The target is a cytochrome c domain-containing protein from Gammaproteobacteria. The site is a largely helical surface around its CXXCH heme-attachment motif, together with a neighbouring helix and the adjoining loops.

Target sequence: MIEGIEMKKYIGLLAVASMAVMNTAQAAGNIETGRALSTQCSFCHGTYGMSSSEQFPNIAGQKESYLVTQLKKYKSGDRADVTMAAIVGPLNDQNIEDLAAYFAANSTVASYDFATETLLIPYLGIGDSMFQVELKLSSPDPLTFTVSGVQER

The binder is an antibody Fv, which starts as: VH: QVQLVQSGAEVKKPGSSVKVSCKASGGTISGYLISWVRQAPGQGLEWMGGIFPLAGMENYAQKFQGRVTITADESTSTAYMELSSLRSEDTAVYYCARYNLFPLLDDPPVVWGQGTMVTVSS VL: QSVLTQPPSVSGAPGQRVTISCTGGNSYIGGGFELHWYQQLPGAAPKLLIYGNDQRASGVPDRFSGSQSGTSASLAITGLQADDEADYYCQSLDLDTRRLFFGGGTQLTVL

Modelled complex:
Amino acid sequence: MIEGIEMKKYIGLLAVASMAVMNTAQAAGNIETGRALSTQCSFCHGTYGMSSSEQFPNIAGQKESYLVTQLKKYKSGDRADVTMAAIVGPLNDQNIEDLAAYFAANSTVASYDFATETLLIPYLGIGDSMFQVELKLSSPDPLTFTVSGVQER
Amino acid sequence: QVQLVQSGAEVKKPGSSVKVSCKASGGTISGYLISWVRQAPGQGLEWMGGIFPLAGMENYAQKFQGRVTITADESTSTAYMELSSLRSEDTAVYYCARYNLFPLLDDPPVVWGQGTMVTVSS
Amino acid sequence: QSVLTQPPSVSGAPGQRVTISCTGGNSYIGGGFELHWYQQLPGAAPKLLIYGNDQRASGVPDRFSGSQSGTSASLAITGLQADDEADYYCQSLDLDTRRLFFGGGTQLTVL
């Protein structure tokens, strides 16, 4: 009886500590959720964060942590802008993480992997569609690539 | 429950202008896309233009460019559509619609006004 | 001249399934576009059925469904009822330009 009571006490404390840890372990941004939330951002910054207006910057491919910081500053008022404050105001911290992950993943910068000899074009616009295109090096002189992958985004 | 309440029916002469109002009752227009759509008798739906008041952005269908002006008064939650140089083929029901593409809201993503009949006759 | 093509009419008997197509050629559907479907009863404003390609609006029965593949979209109505007799419109929204494009409409007759 006495040992059973003490074990129940310790089990309860562990459960409470576990719940507290779970409450603070918020996941990093989810790209798919960020895409779903991004529609209202797209009215100014473009569907993938590629603005067609001189009034609004591109946000595609910005550093994820920078996007998180700036969205939080707009929400708190530490970075003043009436329009952005209104857009970001309803967003919680997880929404901000998700949006930042989405826009950061929409890099427009092509990259070359020397190990695989592959050029990655992460966003290539053809009409209304966006594609990720992979090109394999076929000759260094003349510089020549062959399409090795195409994925619509 | 937001409702879009439009101004009443109008009878206009060719060459004149009409201004239709669209008030969001129980809601706001600032963070929403407000579109104007018309429907001539027995015809389909035709987009005229829209406004996103929060960013002060408006655009117009090419067919109406130069004849239509869309404005918003955020303090009264009211959008306006003004169509000038009216012709008989402008006889139609004129609708406003509020688009909310923010997925965190429980409200319908699109709300329509009741429509405003505009008749153009001499 | 609509950039979204719908059949002018479709028909079905009570209890049957009908589909209404909406095509945008090589554009206006997919990518940076979102597709909505509306029902319009005689003398009424349009009513939202489907938004975001495949999401049912609140209060719309699950016998209405939307789908999108490539440059084409479809509205499916199962368990057809007399009250489903209406005009149906697809509408795309260009998220970059905030322009809307309506299909020509489809008249559904319940036989």

Binder residues are labelled HC (heavy chain) or LC (light chain), and unlabelled residues belong to the target. Numbering runs sequentially along each chain rather than by an antibody scheme. Every structure, and every judgement of whether binding rises, falls or holds, comes from computation rather than measurement. Each trial modifies the reference, the best design so far, and is compared with it.

Trial 1 combines HC G31T in CDR-H1 with HC F102Y in CDR-H3. The starting design has no reliable pose, so neither original residue has an assignable partner. Introducing the pair leaves predicted affinity about the same. The variant's placement is equally uncertain, and the starting design remains the reference.

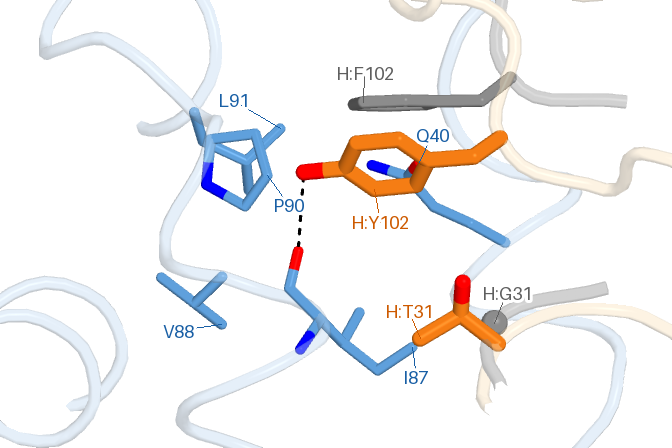
HC G31T and HC F102Y near Q40, I87, P90 and L91, with old side chains in gray, new ones in orange and target residues in blue. Only one of the repeated predictions is pictured each time, with dashes for its possible hydrogen bonds; only those that persist from model to model count as bonds in the text.

Trial 2 makes HC F52L in CDR-H2, where the phenylalanine's contacts are likewise unknown. Should the binder carry this substitution, its affinity is predicted to fall. The smaller, non-aromatic leucine may offer less packing surface, but there is no dependable pose to check this against. HC F52 stays.

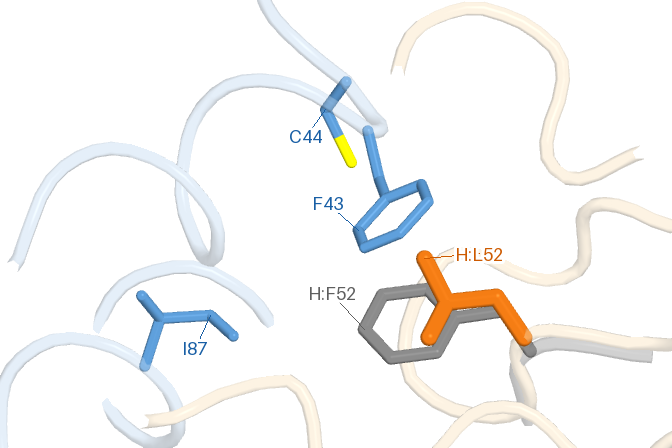
HC F52L with target residues F43, C44 and I87.

Trial 3 makes HC L104F, enlarging a CDR-H3 side chain with no established partner. The computed verdict is an impaired binder. The pose is still unresolved, so contacts cannot explain the loss, and the leucine is retained.

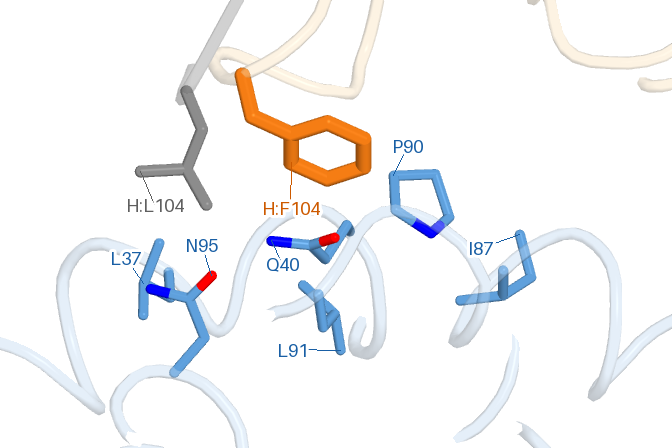
HC L104F with L37, Q40, P90 and L91.

Trial 4 makes LC G31L in CDR-L1, at a glycine whose position against the target is undefined. With this modification, predicted affinity rises. The complex now has a credible pose, in which LC L31 rests against Y48. A hydrophobic side chain meeting an aromatic ring plausibly provides a foothold that glycine cannot. This variant becomes the reference.

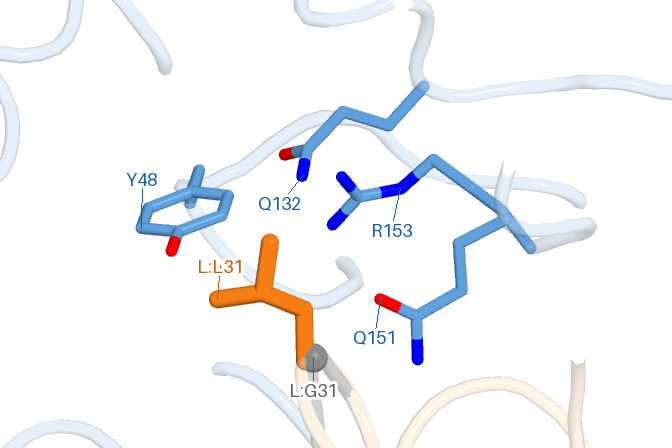
LC G31L near Y48, Q132, Q151 and R153, with the earlier binder superimposed.

Trial 5 pairs HC G31T with LC T97I in CDR-L3. Neither original residue touches the target consistently. One would expect this variant, from the modelling, to bind far more tightly than the reference. The new side chains make no stable contact either, but their surroundings change: HC M57 settles on F43, LC L95 meets S42, and LC D96 trades its packing on G46 for a backbone hydrogen bond to S52. The effect is probably indirect, through loop conformation, and cannot be assigned to either substitution alone. Both are carried forward.

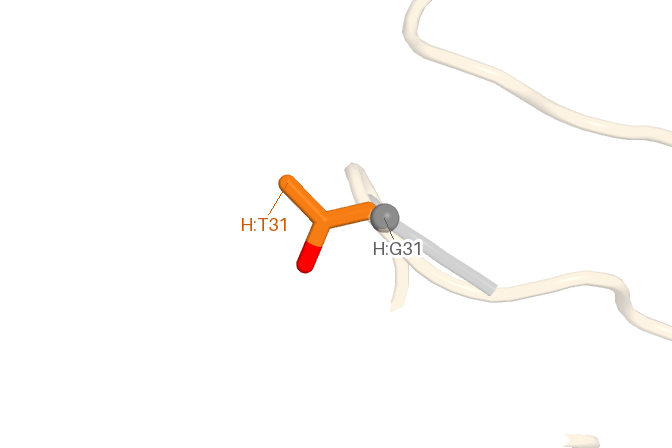
HC G31T, with no target residue close enough to draw.

Trial 6 makes HC L101S, HC P103I and LC Y28F. HC L101 lies against F43 and shares a main-chain hydrogen bond with Q40, HC P103 sits on L37, and LC Y28 grazes R153. If edited this way, the binder is predicted to bind far less strongly. It no longer has a reliable pose. Removing the leucine from F43 and the proline's restraint from CDR-H3 are both plausible causes, though the trial does not separate them. None of the three is kept.

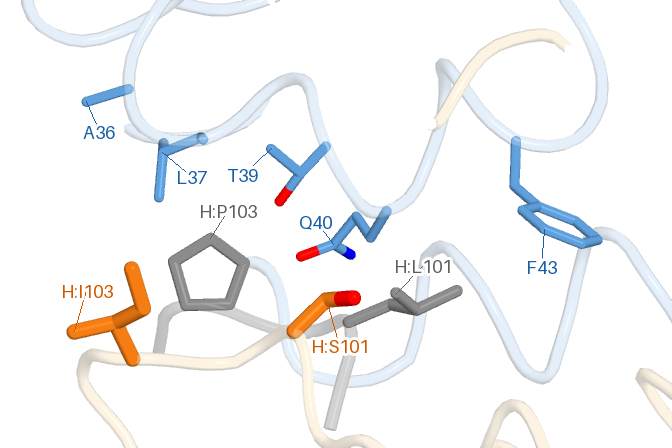
HC L101S and HC P103I with L37, Q40 and F43, the two designs superimposed.

Trial 7 makes HC P103Y alone, again replacing the proline on L37. Introducing it lowers predicted affinity sharply. The tyrosine finds no consistent partner, and a new contact between HC L105 and P90 does not compensate. In this reference, the loop apparently gives up the proline's packing without seating the larger ring. The proline stays.

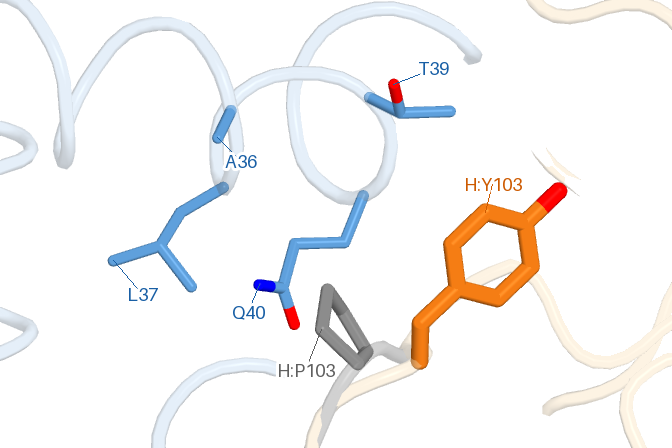
HC P103Y with A36, L37, T39 and Q40.

Trial 8 makes HC A55P in CDR-H2, where the alanine only brushes C44, F56 and T83. Should the binder carry it, affinity is expected to fall. The proline packs properly against those residues, but the pose shifts. HC T31 reaches A86 and I87 and HC F52 reaches Q40, while HC L54 loses A86, I87 and its backbone hydrogen bond to T83. In this background, the better local fit seems not to repay the rearrangement, and the reference is unchanged.

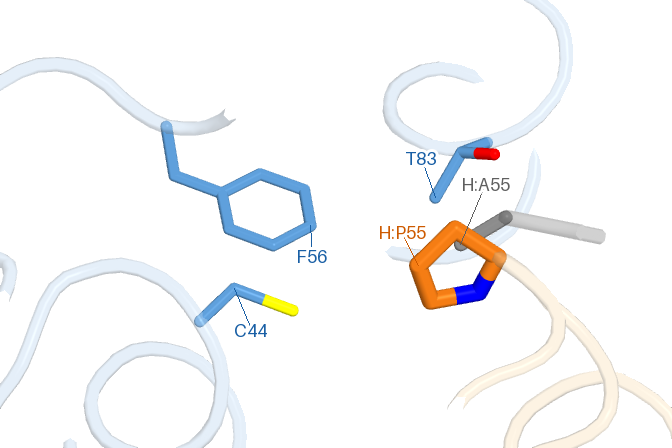
HC A55P with C44, F56 and T83.

Trial 9 makes HC L104G, removing a side chain that leans on L37. The computed verdict is a severely impaired binder, with no trustworthy pose. This reference probably relies on the leucine to hold CDR-H3 against L37, and glycine also loosens the backbone. The substitution is dropped.

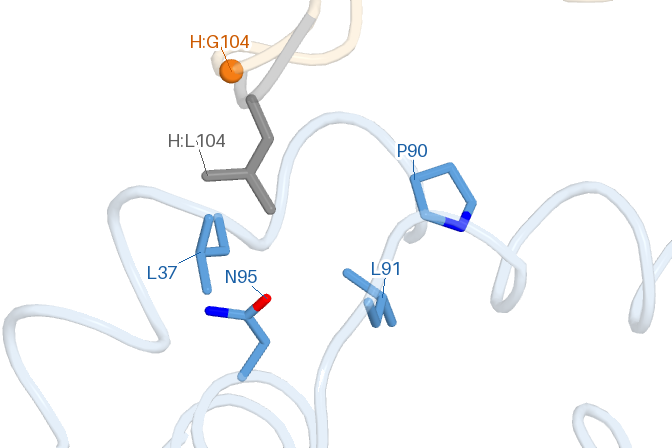
HC L104G with L37, P90, L91 and N95, the two designs superimposed.

Trial 10 combines HC A55P, HC P103Y and LC E34D. HC A55 skims C44, F56 and T83, HC P103 rests on L37, and LC E34, in CDR-L1, has no lasting contact. Modified in these three places, the binder gains predicted affinity. The pose shifts, with HC P55 packing on C44, F56 and T83, HC Y103 lying against T39, and LC D34 both touching and hydrogen bonding to T39. HC T31 takes over A86 and I87 from HC L54 and adds a backbone hydrogen bond to Q40, while HC L54 loses its bond to T83.

Both HC substitutions lowered predicted affinity when made singly on this same reference, so the benefit depends on context. The shorter aspartate may help secure a pose that suits the proline and tyrosine, but it is not tested alone. All three enter the reference.

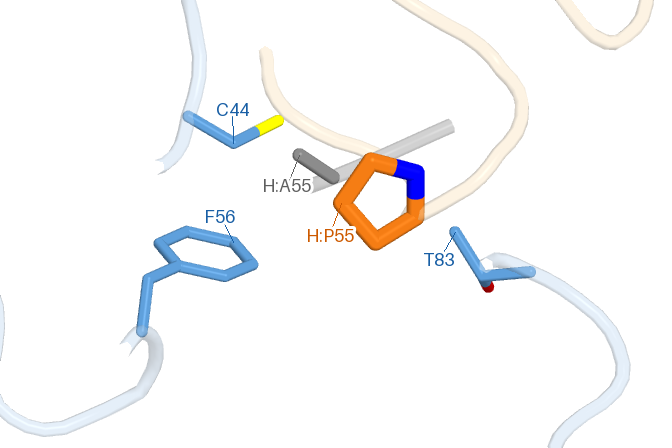
HC A55P with C44, F56 and T83.

Trial 11 makes HC Y103R, LC N26W and LC S27V. The tyrosine lies on T39, and the two CDR-L1 residues are in marginal contact with D128. One would expect this variant to bind more weakly than the reference. HC R103 packs on A36 and hydrogen bonds to its backbone, but the pose moves and HC L105 leaves L37. Neither new LC residue engages the target consistently. The added bond may not make up for the lost packing, although the cause is not isolated. The reference stands.

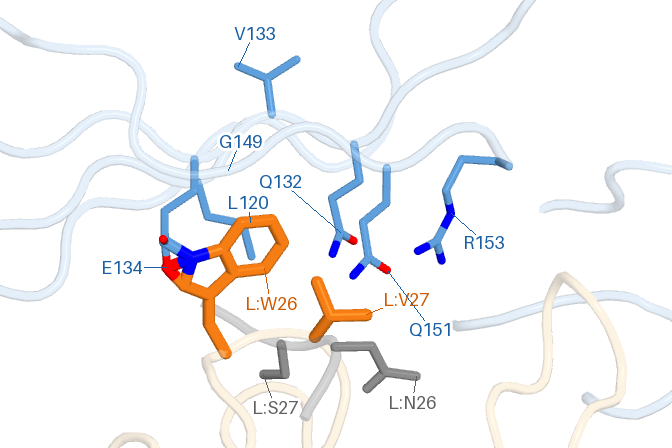
LC N26W and LC S27V near Q132, E134, Q151 and R153, with the earlier binder superimposed.

Trial 12 makes HC L54D, HC F102N and HC Y103V. HC L54 touches T83, HC F102 nestles among Q40, I87, P90 and L91, and HC Y103 covers T39. If so edited, the binder is predicted to bind much less strongly. HC D54 and HC N102 hydrogen bond to T83 and Q40 respectively, and HC V103 turns to L37. However, the asparagine abandons I87, P90 and L91, and in the shifted pose HC T31 loses Q40, A86 and I87. Polar bonds, which compete with water, are probably a poor exchange for this hydrophobic burial. The set is discarded.

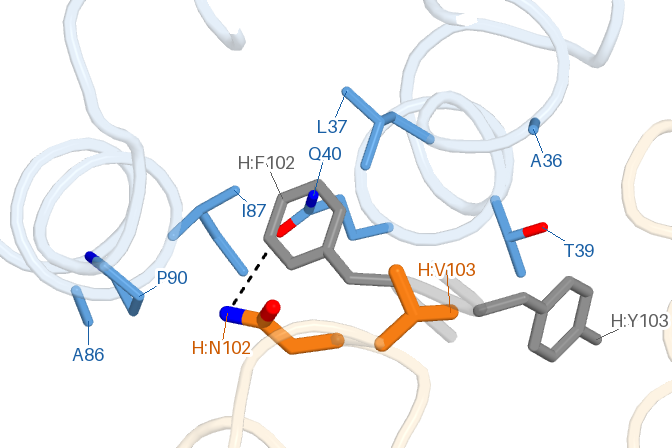
HC F102N and HC Y103V with L37, T39, Q40, I87 and P90.

Trial 13 makes HC Y103S, LC F33D and LC L95Y. The original residues pack against T39, R35, and S42 with F43, respectively. Introducing the three lowers predicted affinity steeply. HC S103 only grazes L37 and Q40, and LC D33 makes no stable contact despite a charge complementary to R35. LC Y95 extends to T39 and LC D96 gains T47 and S52, but the pose shifts and HC T31 again loses its partners. Removing two aromatic rings may be the main cost, though LC L95Y could contribute. None is retained.

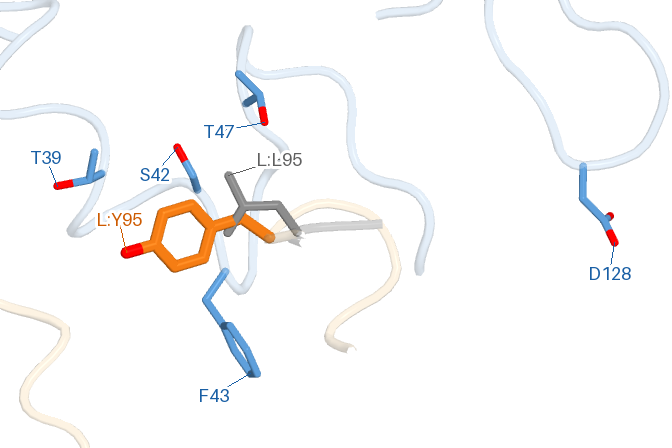
LC L95Y with T39, S42, F43 and T47.

Trial 14 returns to HC L104G, in a reference where the leucine now touches A36 rather than L37. Should this binder carry the glycine, its affinity is predicted to rise. HC G104 has no steady partner, but HC Y103 forms a main-chain hydrogen bond with A36, HC F102 reaches L37 and LC L95 reaches T39, while HC L54 leaves T83. The leucine that seemingly anchored the loop in trial 9 may obstruct it in this pose, so that removing it lets the neighbours close in. This variant becomes the reference.

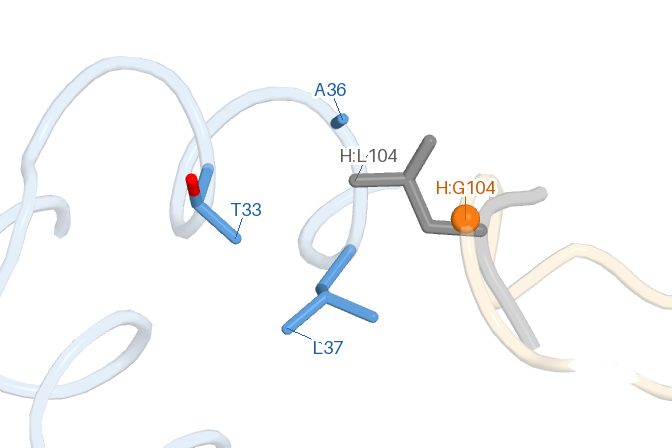
HC L104G with T33, A36 and L37.

Trial 15 makes HC P55Y, replacing the proline seated against C44, F56 and T83. The computed verdict is a badly impaired binder. The tyrosine keeps C44 and T83 but misses F56. Although HC L54 regains T83, A86 and I87, both HC M57 and LC L93 come off F43, and HC L101 loses a backbone hydrogen bond to Q40. The ring is probably too bulky here and disturbs the packing around F43. The proline is kept.

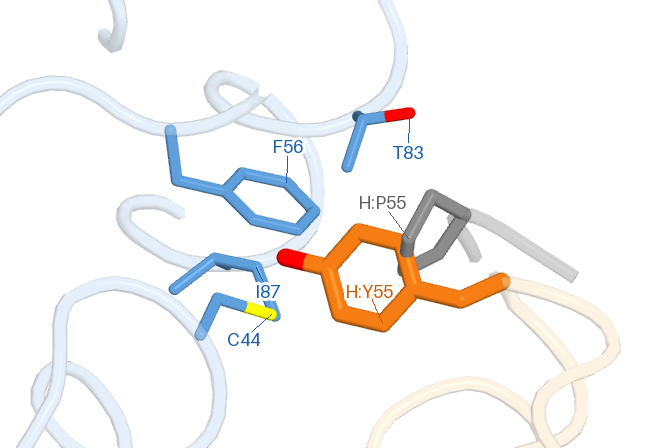
HC P55Y with C44, F56, T83 and I87.

Trial 16 makes HC T31L, where the threonine packs on A86 and I87 and hydrogen bonds to Q40 through its backbone. With this modification, predicted affinity falls. The leucine preserves those contacts, yet HC F52 loses I87, HC P55 loses T83, and HC L101 loses a backbone hydrogen bond to Q40. The longer side chain appears to push its neighbours away from the target, and the threonine stays.

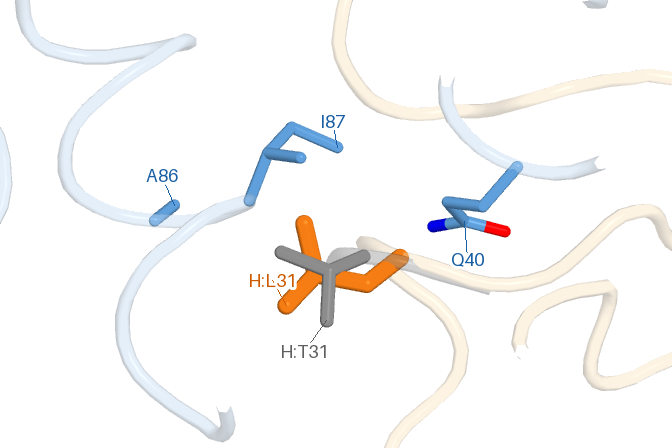
HC T31L with Q40, A86 and I87.

The best design overall is the trial 14 variant, carrying HC G31T, A55P, P103Y and L104G with LC G31L, E34D and T97I. It has a confidently modelled interface and is predicted to bind far better than the starting design.

Final sequence: VH: QVQLVQSGAEVKKPGSSVKVSCKASGGTISTYLISWVRQAPGQGLEWMGGIFPLPGMENYAQKFQGRVTITADESTSTAYMELSSLRSEDTAVYYCARYNLFYGLDDPPVVWGQGTMVTVSS VL: QSVLTQPPSVSGAPGQRVTISCTGGNSYIGLGFDLHWYQQLPGAAPKLLIYGNDQRASGVPDRFSGSQSGTSASLAITGLQADDEADYYCQSLDLDIRRLFFGGGTQLTVL

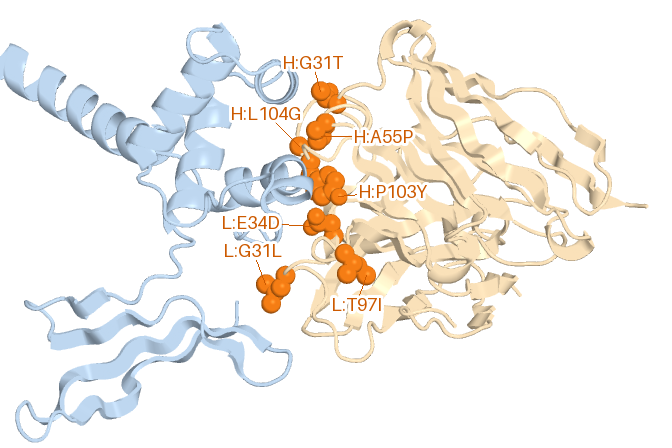
The whole final complex, with the target in pale blue, the binder in pale orange and side chains that differ from the start as orange spheres.

The predictions favor a binder that surrounds F43 with hydrophobic side chains, here HC L33, F52, M57 and L101 and LC L93 and L95. They also favor an aromatic residue at HC 102 against L37, Q40, I87 and L91, with HC L105 adding cover on L37. Compact residues suit the final pose beside this core: proline at HC 55 against C44, F56 and T83, and threonine at HC 31 against A86 and I87.

The favored polar contacts accompany this packing. The backbones of HC T31 and HC L101 bond to Q40, and that of HC Y103 to A36. LC D34 bonds to T39, LC D96 to T47, and LC R98 to the backbone of F43 and C44. Tyrosine at HC 103 and glycine at HC 104 are favored only in the pose reached with HC P55 and LC D34, so they should be treated as parts of that combination.

The predictions argue against extra bulk at HC 31 or HC 55, and against sets of substitutions that exchange interface leucines and aromatics for small polar residues, even when new hydrogen bonds appear. They also favor retesting a rejected substitution once the pose has changed.